# Editing a nanobody against an acylphosphatase

Target, acylphosphatase from Bacillaceae: MECWLMKVYGRVQGVGFRYFTQTEALTLNINGWAKNEDDGTVTVYAIGTASSLEAFLTKVETGPPFAKVKKVTVNKQEEWTNPSTFQIR

Starting nanobody, numbered sequentially along the chain: EVQLVESGGGLVQAGESLRLSCAASGSTFSNAQMGWYRQPPGKQREGVAAIISEPLQFYAESVKGRFAISKANAKNTVYLQMNSLRPEDTAVYYCKVQIGRREYWGQGTQVTVSS

Predicted structure:
Amino acid sequence: MECWLMKVYGRVQGVGFRYFTQTEALTLNINGWAKNEDDGTVTVYAIGTASSLEAFLTKVETGPPFAKVKKVTVNKQEEWTNPSTFQIR
Amino acid sequence: EVQLVESGGGLVQAGESLRLSCAASGSTFSNAQMGWYRQPPGKQREGVAAIISEPLQFYAESVKGRFAISKANAKNTVYLQMNSLRPEDTAVYYCKVQIGRREYWGQGTQVTVSS
């Protein structure tokens, strides 16, 4: 089990990004949350197996149909708490 | 080679309905994003509706409640049901299929809504 903190850049707010991310996370058994930030980015906090997180990253890099994802940064977390689901914040 | 065949466009009066179809061939589409974009006269192309799966449907605000997208996986076909059409819906409608990083576009079908 690992925890990745991702920051998503591009045209990624107002396009259903967090809903897309939540739905894909549930399919892949990823817990965490997604949040719109004031700077126009989306923050994604994700907990799962390494293989599930790699698959999830591919989905996040693609984004929903009307998004334009320019970049995703990933920072692996040393300490983390496991929420019981994937929330939209 | 991915091929997209669009159909269902035409000339209708305001308030009427049309159903667009886009059949895709040449690849497996179980994970494809499929959808419709339109280009109104003199404007940039804009997203209309898209579907990844039944719970993952996306609509432009201007068409919510009037348009419905659906996908027939067995036929690799995406449909756009357009109800309560308005003159501002007049545009060339394009089918788009996205598989990973690759985008495929149809040739477009004209929808004209007269008052």

Every structure and every outcome below was computed: each step reports how binding was predicted to change, and no binding was measured.

## Step 1: positions 31 and 100

The first edits put aspartate in place of Asn31, in CDR1, and threonine in place of Gly100, in CDR3. Neither original residue did much at the interface: Asn31 lightly touched the target's Lys59, and Gly100 lightly touched the target's Thr62.

The calculation saw next to no difference, and the starting design remained the baseline. Neither new side chain held a lasting contact with the target. Swapping residues at the rim that had little to lose probably explains the flat result.

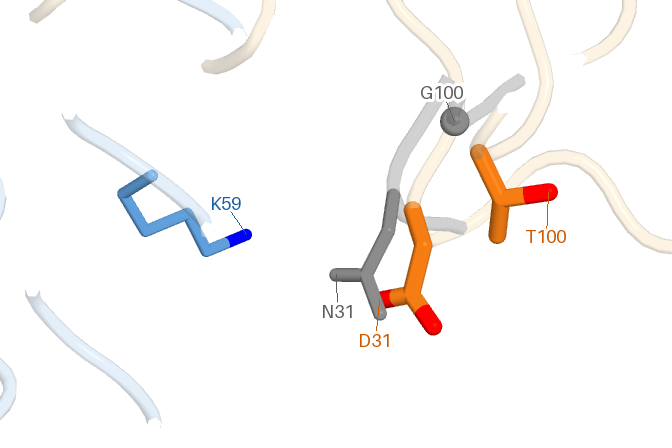
Close-up of aspartate in place of Asn31 and threonine in place of Gly100, with the old side chains in gray, the new ones in orange and the target's Lys59 in blue. Dashes in these pictures mark polar contacts in a single prediction; the description keeps to bonds found in a majority of the models.

## Step 2: positions 50 and 59

Two CDR2 residues were edited: serine in place of Ala50 and aspartate in place of Tyr59. Ala50 packed against the target's Pro65 and Phe66, while Tyr59 made only light contact with Phe66.

The pair was predicted to destabilize the complex by a large margin, so the baseline did not change. The model gave no reliable placement for the variant, which leaves its new contacts unknown. A plausible reason is polarity: serine and especially the charged aspartate are poor company for a proline and a phenylalanine.

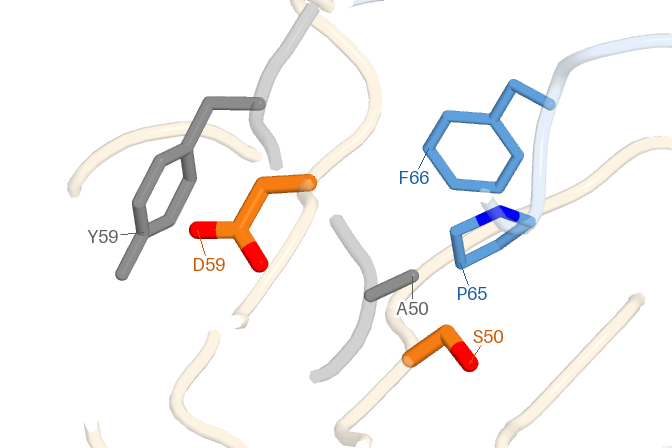
Close-up of serine in place of Ala50 and aspartate in place of Tyr59, with the target's Pro65 and Phe66.

## Step 3: positions 50 and 58

Here leucine came in place of Ala50 and serine in place of Phe58, both in CDR2. Ala50 again started out against the target's Pro65 and Phe66. Phe58 was a larger contributor, its ring packed on the target's Gly16, Pro64, Pro65 and Phe66.

This combination was strongly disfavored by the calculation, and the baseline was kept. No trustworthy pose emerged to show what the new residues did. Serine is small and polar, so it probably could not replace the broad nonpolar surface of phenylalanine; whether the bulkier Leu50 added to the harm cannot be separated out.

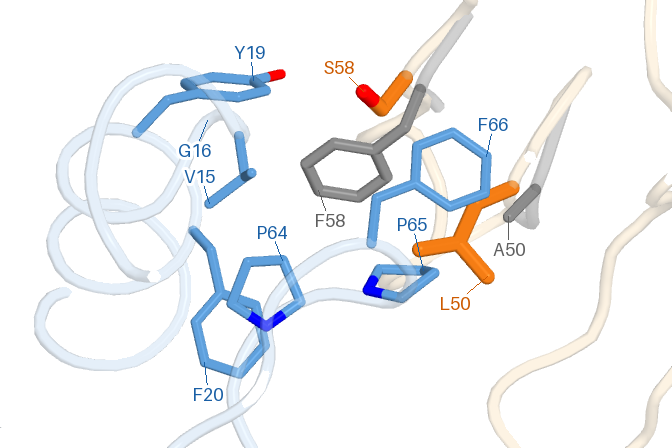
Close-up of serine in place of Phe58 and leucine in place of Ala50, the variant laid onto the earlier design's pose, with the target's Val15, Gly16, Tyr19, Phe20, Pro64, Pro65 and Phe66.

## Step 4: positions 31, 55 and 56

This step placed serine in place of Asn31, serine in place of Pro55 and aspartate in place of Leu56. Asn31 had its light touch on the target's Lys59. In CDR2, the backbone of Pro55 hydrogen-bonded to the target's Tyr19, and the side chain of Leu56 packed on the target's Tyr19, Phe20 and Thr23.

The three edits together were predicted to destabilize the complex, and the baseline stood. The variant's interface could not be modelled with confidence. The likeliest contributor is aspartate at 56, which would set a negative charge where a nonpolar side chain had met two aromatic residues, though the set does not isolate it.

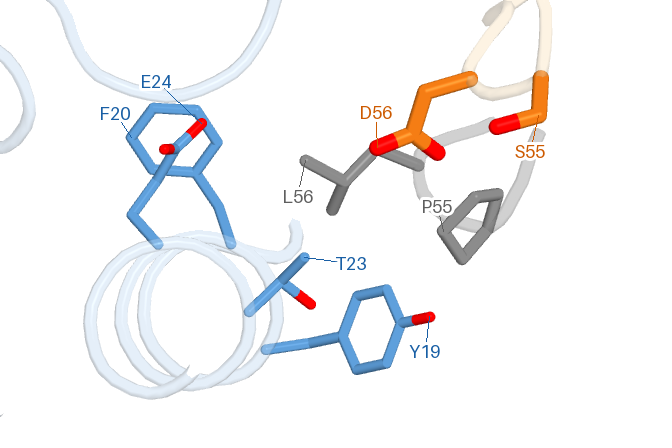
Close-up of aspartate in place of Leu56 and serine in place of Pro55, with the target's Tyr19, Phe20, Thr23 and Glu24.

## Step 5: positions 31, 59 and 100

Next came glycine in place of Asn31, glycine in place of Tyr59 and phenylalanine in place of Gly100. All three original residues were marginal, lightly touching the target's Lys59, Phe66 and Thr62 respectively.

Predicted binding hardly moved, and the baseline was retained. Gly31 had no steady partner, Gly59 kept a faint contact with Phe66, and Phe100 now packed on the target's Thr58. The added ring contact may have been too small to matter, or may have been offset by the other edits.

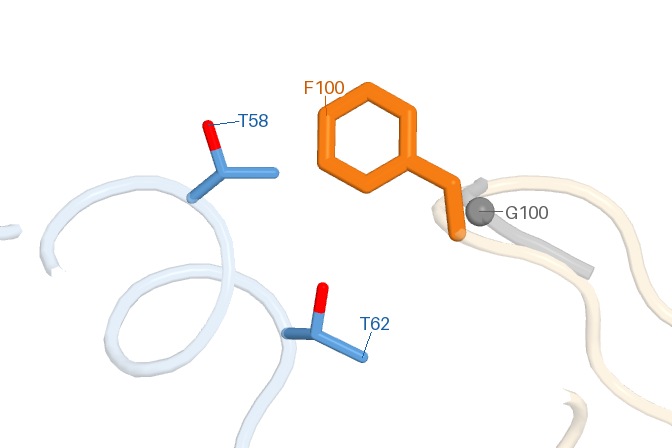
Close-up of phenylalanine in place of Gly100, with the target's Thr58 and Thr62.

## Step 6: positions 50, 52 and 100

The edits were glycine in place of Ala50, valine in place of Ile52 and tyrosine in place of Gly100. Ala50 packed on the target's Pro65 and Phe66, Ile52 on the target's Phe20 and Pro65, and Gly100 only brushed Thr62.

The set was predicted to stabilize the complex, and it became the new baseline. Gly50 kept just a light touch on Pro65 and Phe66, and Val52 held both of isoleucine's contacts. Tyr100 packed on the target's Thr58 and hydrogen-bonded to its Glu61. That new polar contact is the most visible gain and may account for the improvement, but the three edits were not tested apart.

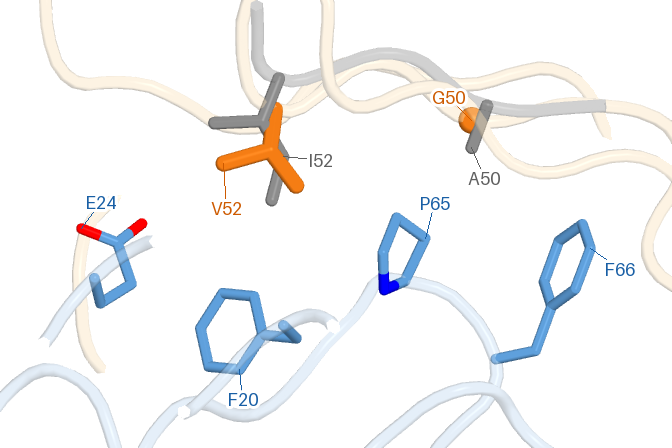
Close-up of valine in place of Ile52 and glycine in place of Ala50, with the target's Phe20, Glu24, Pro65 and Phe66.

## Step 7: positions 50, 58 and 59

On the new baseline, leucine was placed in place of Gly50, tyrosine in place of Phe58 and alanine in place of Tyr59. Gly50 and Tyr59 made light contacts, the first with the target's Pro65 and Phe66, the second with Phe66. Phe58 packed on the target's Gly16, Phe20, Pro64, Pro65 and Phe66.

A large loss in binding was predicted, and the baseline stayed put. The model could not place the variant reliably. Tyrosine keeps the aromatic ring but adds a polar hydroxyl, and leucine adds bulk where glycine had sat; either could have upset the packing.

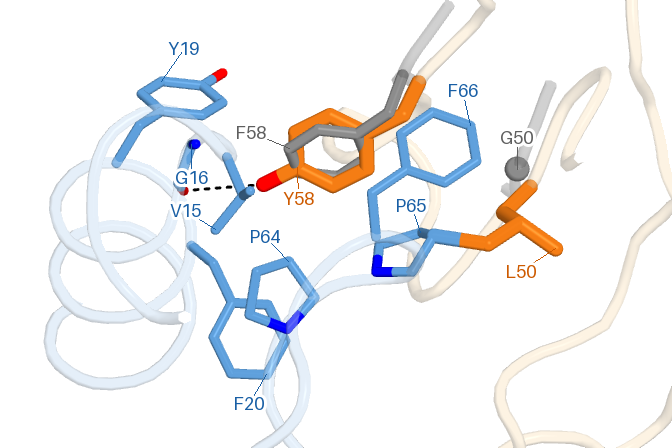
Close-up of tyrosine in place of Phe58 and leucine in place of Gly50, with the target's Val15, Gly16, Tyr19, Phe20, Pro64, Pro65 and Phe66.

## Step 8: positions 50, 59 and 96

Three basic residues went in: lysine in place of Gly50, arginine in place of Tyr59 and arginine in place of Lys96. Gly50 lightly touched the target's Pro65 and Phe66, Tyr59 touched Phe66, and Lys96, in CDR3, touched Pro65.

The calculation disfavored the trio heavily, leaving the baseline as it was. Its contacts remain unresolved. Long, charged side chains at 50 and 59 would probably sit badly beside Pro65 and Phe66. The exchange at 96 preserved the charge, so it seems a less likely cause, although it was not tested alone.

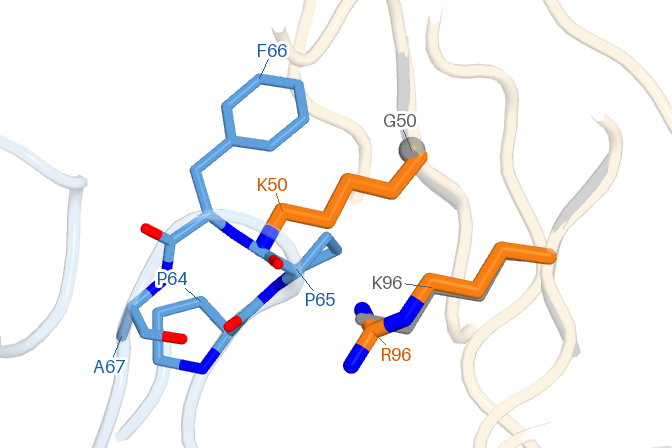
Close-up of lysine in place of Gly50 and arginine in place of Lys96, the variant laid onto the earlier design's pose, with the target's Pro64, Pro65, Phe66 and Ala67.

## Step 9: positions 51, 59 and 100

This step brought glutamate in place of Ile51, tryptophan in place of Tyr59 and isoleucine in place of Tyr100. Ile51 and Tyr59 were light contacts, on the target's Pro65 and Phe66. Tyr100 did more, packing on the target's Thr58 and hydrogen-bonding to its Glu61.

The complex was predicted to be far less stable, and the baseline held. No dependable pose was available for the variant. Isoleucine cannot form a side-chain hydrogen bond to Glu61, and glutamate brings a charge to a formerly nonpolar position, so both are reasonable suspects.

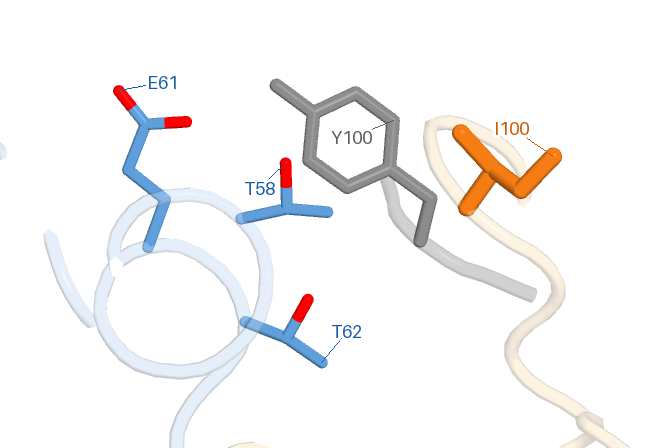
Close-up of isoleucine in place of Tyr100, the variant laid onto the earlier design's pose, with the target's Thr58, Glu61 and Thr62.

## Step 10: positions 98 and 101

Two CDR3 residues became lysines: lysine in place of Gln98 and lysine in place of Arg101. Gln98 had only grazed the target's Thr62, whereas Arg101 formed a salt bridge with the target's Glu61.

The calculation favored this pair, which became the baseline. The Lys98 side chain packed on Thr62 and hydrogen-bonded to the target's backbone at Thr62, Pro64 and Ala67. Lys101 packed on Glu61, without the earlier salt bridge. Elsewhere, the binder's Gln33 now packed on Pro64, and its Lys96 side chain hydrogen-bonded to the backbone of Pro65. The new polar contacts of Lys98 probably outweighed the lost salt bridge.

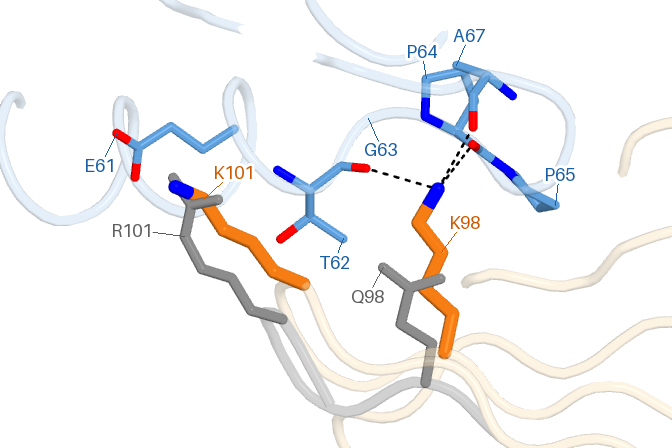
Close-up of lysine in place of Gln98 and lysine in place of Arg101, with the target's Glu61, Thr62, Gly63, Pro64, Pro65 and Ala67.

## Step 11: positions 50, 58 and 59

CDR2 was edited again, with asparagine in place of Gly50, glycine in place of Phe58 and tryptophan in place of Tyr59. Gly50 and Tyr59 were still light contacts near the target's Pro65 and Phe66. Phe58 now packed on the target's Gly16, Tyr19, Phe20, Pro64 and Pro65.

Predicted binding fell sharply, and the baseline was unchanged. The variant's own contacts could not be determined. Glycine has no side chain with which to replace the phenylalanine ring, which is the simplest explanation, though the other two edits may have contributed.

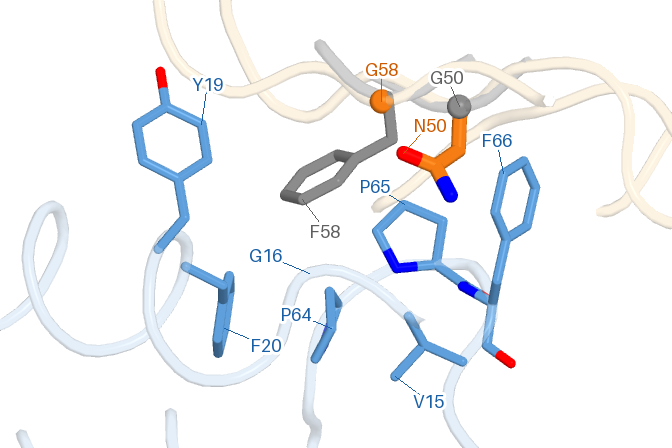
Close-up of glycine in place of Phe58 and asparagine in place of Gly50, the variant laid onto the earlier design's pose, with the target's Val15, Gly16, Tyr19, Phe20, Pro64, Pro65 and Phe66.

## Step 12: positions 56, 98 and 100

The edits were methionine in place of Leu56, arginine in place of Lys98 and leucine in place of Tyr100. Leu56 packed on the target's Tyr19, Phe20 and Thr23. Lys98 packed on Thr62 and held the backbone of Thr62, Pro64 and Ala67. Tyr100 packed on Thr58 and Glu61, with a hydrogen bond to the latter.

This set was predicted to destabilize the complex, so the baseline carried on. Met56 kept leucine's contacts and added Glu24. Arg98 kept the backbone hydrogen bonds, added one at Gly63 and packed on Pro65. Leu100, by contrast, only grazed Thr58 and Thr62. Losing tyrosine's polar contact with Glu61 is the clearest deficit.

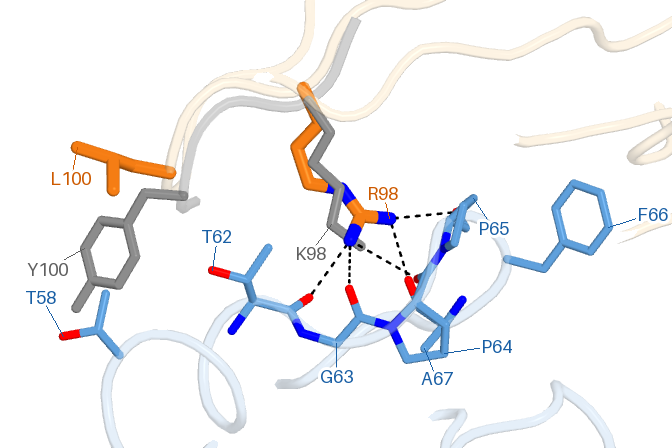
Close-up of arginine in place of Lys98 and leucine in place of Tyr100, with the target's Thr58, Thr62, Gly63, Pro64, Pro65, Phe66 and Ala67.

## Step 13: positions 56 and 100

Two of the preceding edits were tried without the third: methionine in place of Leu56 and leucine in place of Tyr100, with Lys98 left alone. The original contacts were as before, Leu56 on the target's Tyr19, Phe20 and Thr23, and Tyr100 on Thr58 and Glu61.

Again the complex was predicted to be less stable, and the baseline was not replaced. Met56 matched leucine's contacts, while Leu100 only skimmed Thr58 and Thr62. Arginine at 98 was therefore not needed for a loss. The missing contact with Glu61 again suggests position 100, but methionine was present both times.

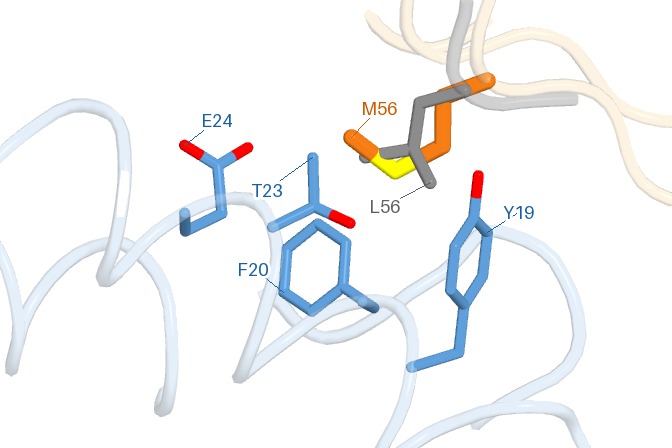
Close-up of methionine in place of Leu56, with the target's Tyr19, Phe20, Thr23 and Glu24.

## Step 14: positions 31, 55 and 57

Aspartate came in place of Asn31, serine in place of Pro55 and isoleucine in place of Gln57. In the baseline, Asn31 and Gln57 had no steady contact with the target, and Pro55 only lightly touched the target's Tyr19.

The trio was predicted to stabilize the complex and became the baseline. Yet the contacts hardly changed: Asp31 and Ile57 still had no lasting partner, and Ser55 kept the same light touch on Tyr19. The interface does not explain this gain.

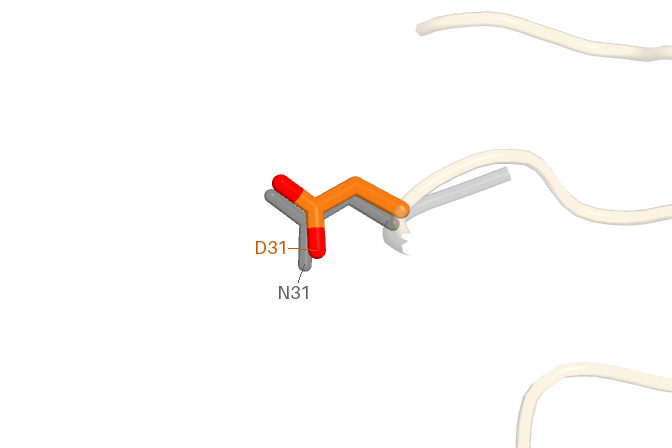
Close-up of aspartate in place of Asn31; no target residue is close enough to be drawn.

## Step 15: positions 56, 100 and 103

This step introduced isoleucine in place of Leu56, leucine in place of Tyr100 and threonine in place of Glu103. Leu56 packed on the target's Tyr19, Phe20 and Thr23; Tyr100 packed on Thr58 and Glu61 and hydrogen-bonded to Glu61; Glu103, in CDR3, lightly touched the target's Lys68.

The calculation disfavored the set by a wide margin, and the baseline remained. Ile56 packed only on Thr23, Leu100 barely reached Thr58 and Thr62, and Thr103 had no steady contact. The combined loss of aromatic and polar contacts fits the result, with no single edit isolated.

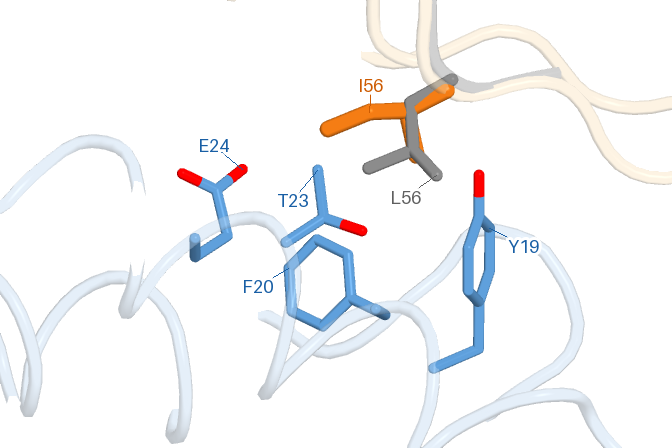
Close-up of isoleucine in place of Leu56, with the target's Tyr19, Phe20, Thr23 and Glu24.

## Step 16: positions 50, 56 and 100

The edits here were alanine in place of Gly50, isoleucine in place of Leu56 and arginine in place of Tyr100. Gly50 lightly touched the target's Pro65 and Phe66, and Leu56 and Tyr100 had the same contacts as in the step before.

A large destabilization was predicted, and the baseline was kept. Ala50 did pack on Pro65 and Phe66, but Ile56 again reached only Thr23. Arg100 merely brushed Thr58 and Thr62, with no salt bridge to Glu61 despite the opposite charges. The extra contact at 50 evidently did not make up for what was lost elsewhere.

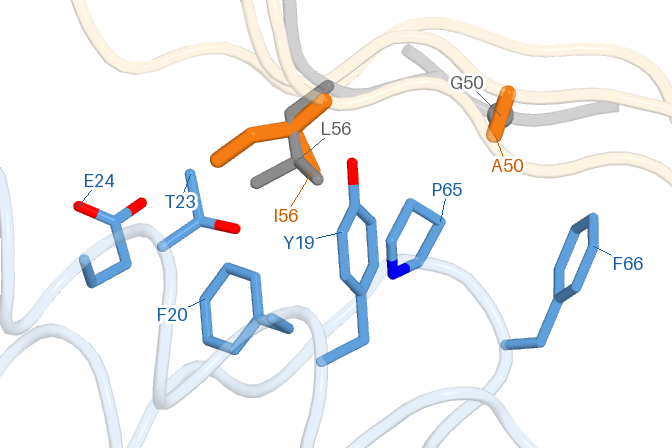
Close-up of isoleucine in place of Leu56 and alanine in place of Gly50, with the target's Tyr19, Phe20, Thr23, Glu24, Pro65 and Phe66.

## The final design

The best design was the one reached at step 14. Relative to the start it carries Asp31, Gly50, Val52, Ser55, Ile57, Lys98, Tyr100 and Lys101, and its predicted binding is far better than that of the starting design.

Final nanobody: EVQLVESGGGLVQAGESLRLSCAASGSTFSDAQMGWYRQPPGKQREGVAGIVSESLIFYAESVKGRFAISKANAKNTVYLQMNSLRPEDTAVYYCKVKIYKREYWGQGTQVTVSS

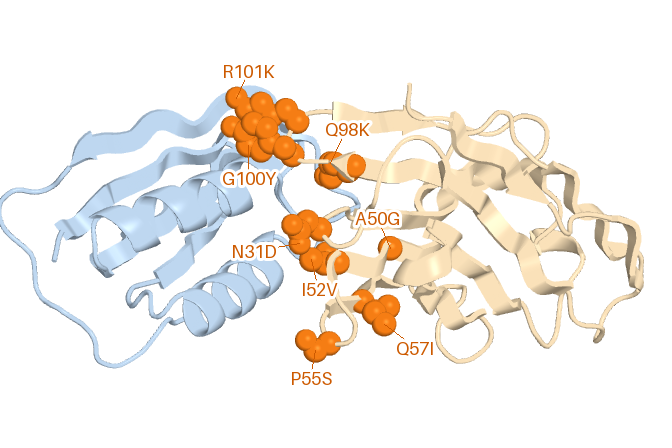
The whole final complex, with the target in pale blue, the binder in pale orange and the side chains that differ from the start shown as orange spheres.

## What this target wants from a binder

The predictions favor a nonpolar CDR2 surface against the target's Tyr19, Phe20 and Pro64 to Phe66. Phe58 is central to it: serine, tyrosine and glycine there all appeared in sets with large predicted losses, though always beside other edits. Leucine suits position 56. Aspartate, methionine and isoleucine each came in losing sets, and isoleucine visibly lost the aromatic contacts, while methionine kept them, so its own effect is uncertain. At 52, isoleucine and valine made the same contacts.

Position 50 appears to call for a small residue. Glycine is in the best design and alanine was in the first, while serine, leucine, lysine and asparagine appeared only in losing combinations. Tyr59 touches the target lightly, and glycine there came with little predicted change; aspartate and arginine look riskier beside Phe66.

In CDR3, the predictions favor tyrosine at 100, able to pack on the target's Thr58 and hydrogen-bond to its Glu61. Leucine, isoleucine and arginine there all came in losing sets. Lysine at 98 can reach the target's backbone around Thr62 to Ala67; arginine made similar contacts, and its own effect is unresolved. Lysines at 96 and 101 complete this polar side, while Gln33 and Tyr37 add side-chain hydrogen bonds to the backbone of Gly63 and Pro65.

What to avoid, on these predictions, is charge or added polarity in the CDR2 patch, loss of the ring at 58, and loss of the tyrosine at 100. The gain from the edits at 31, 55 and 57 is a reminder that some predicted improvements have no visible cause at the interface.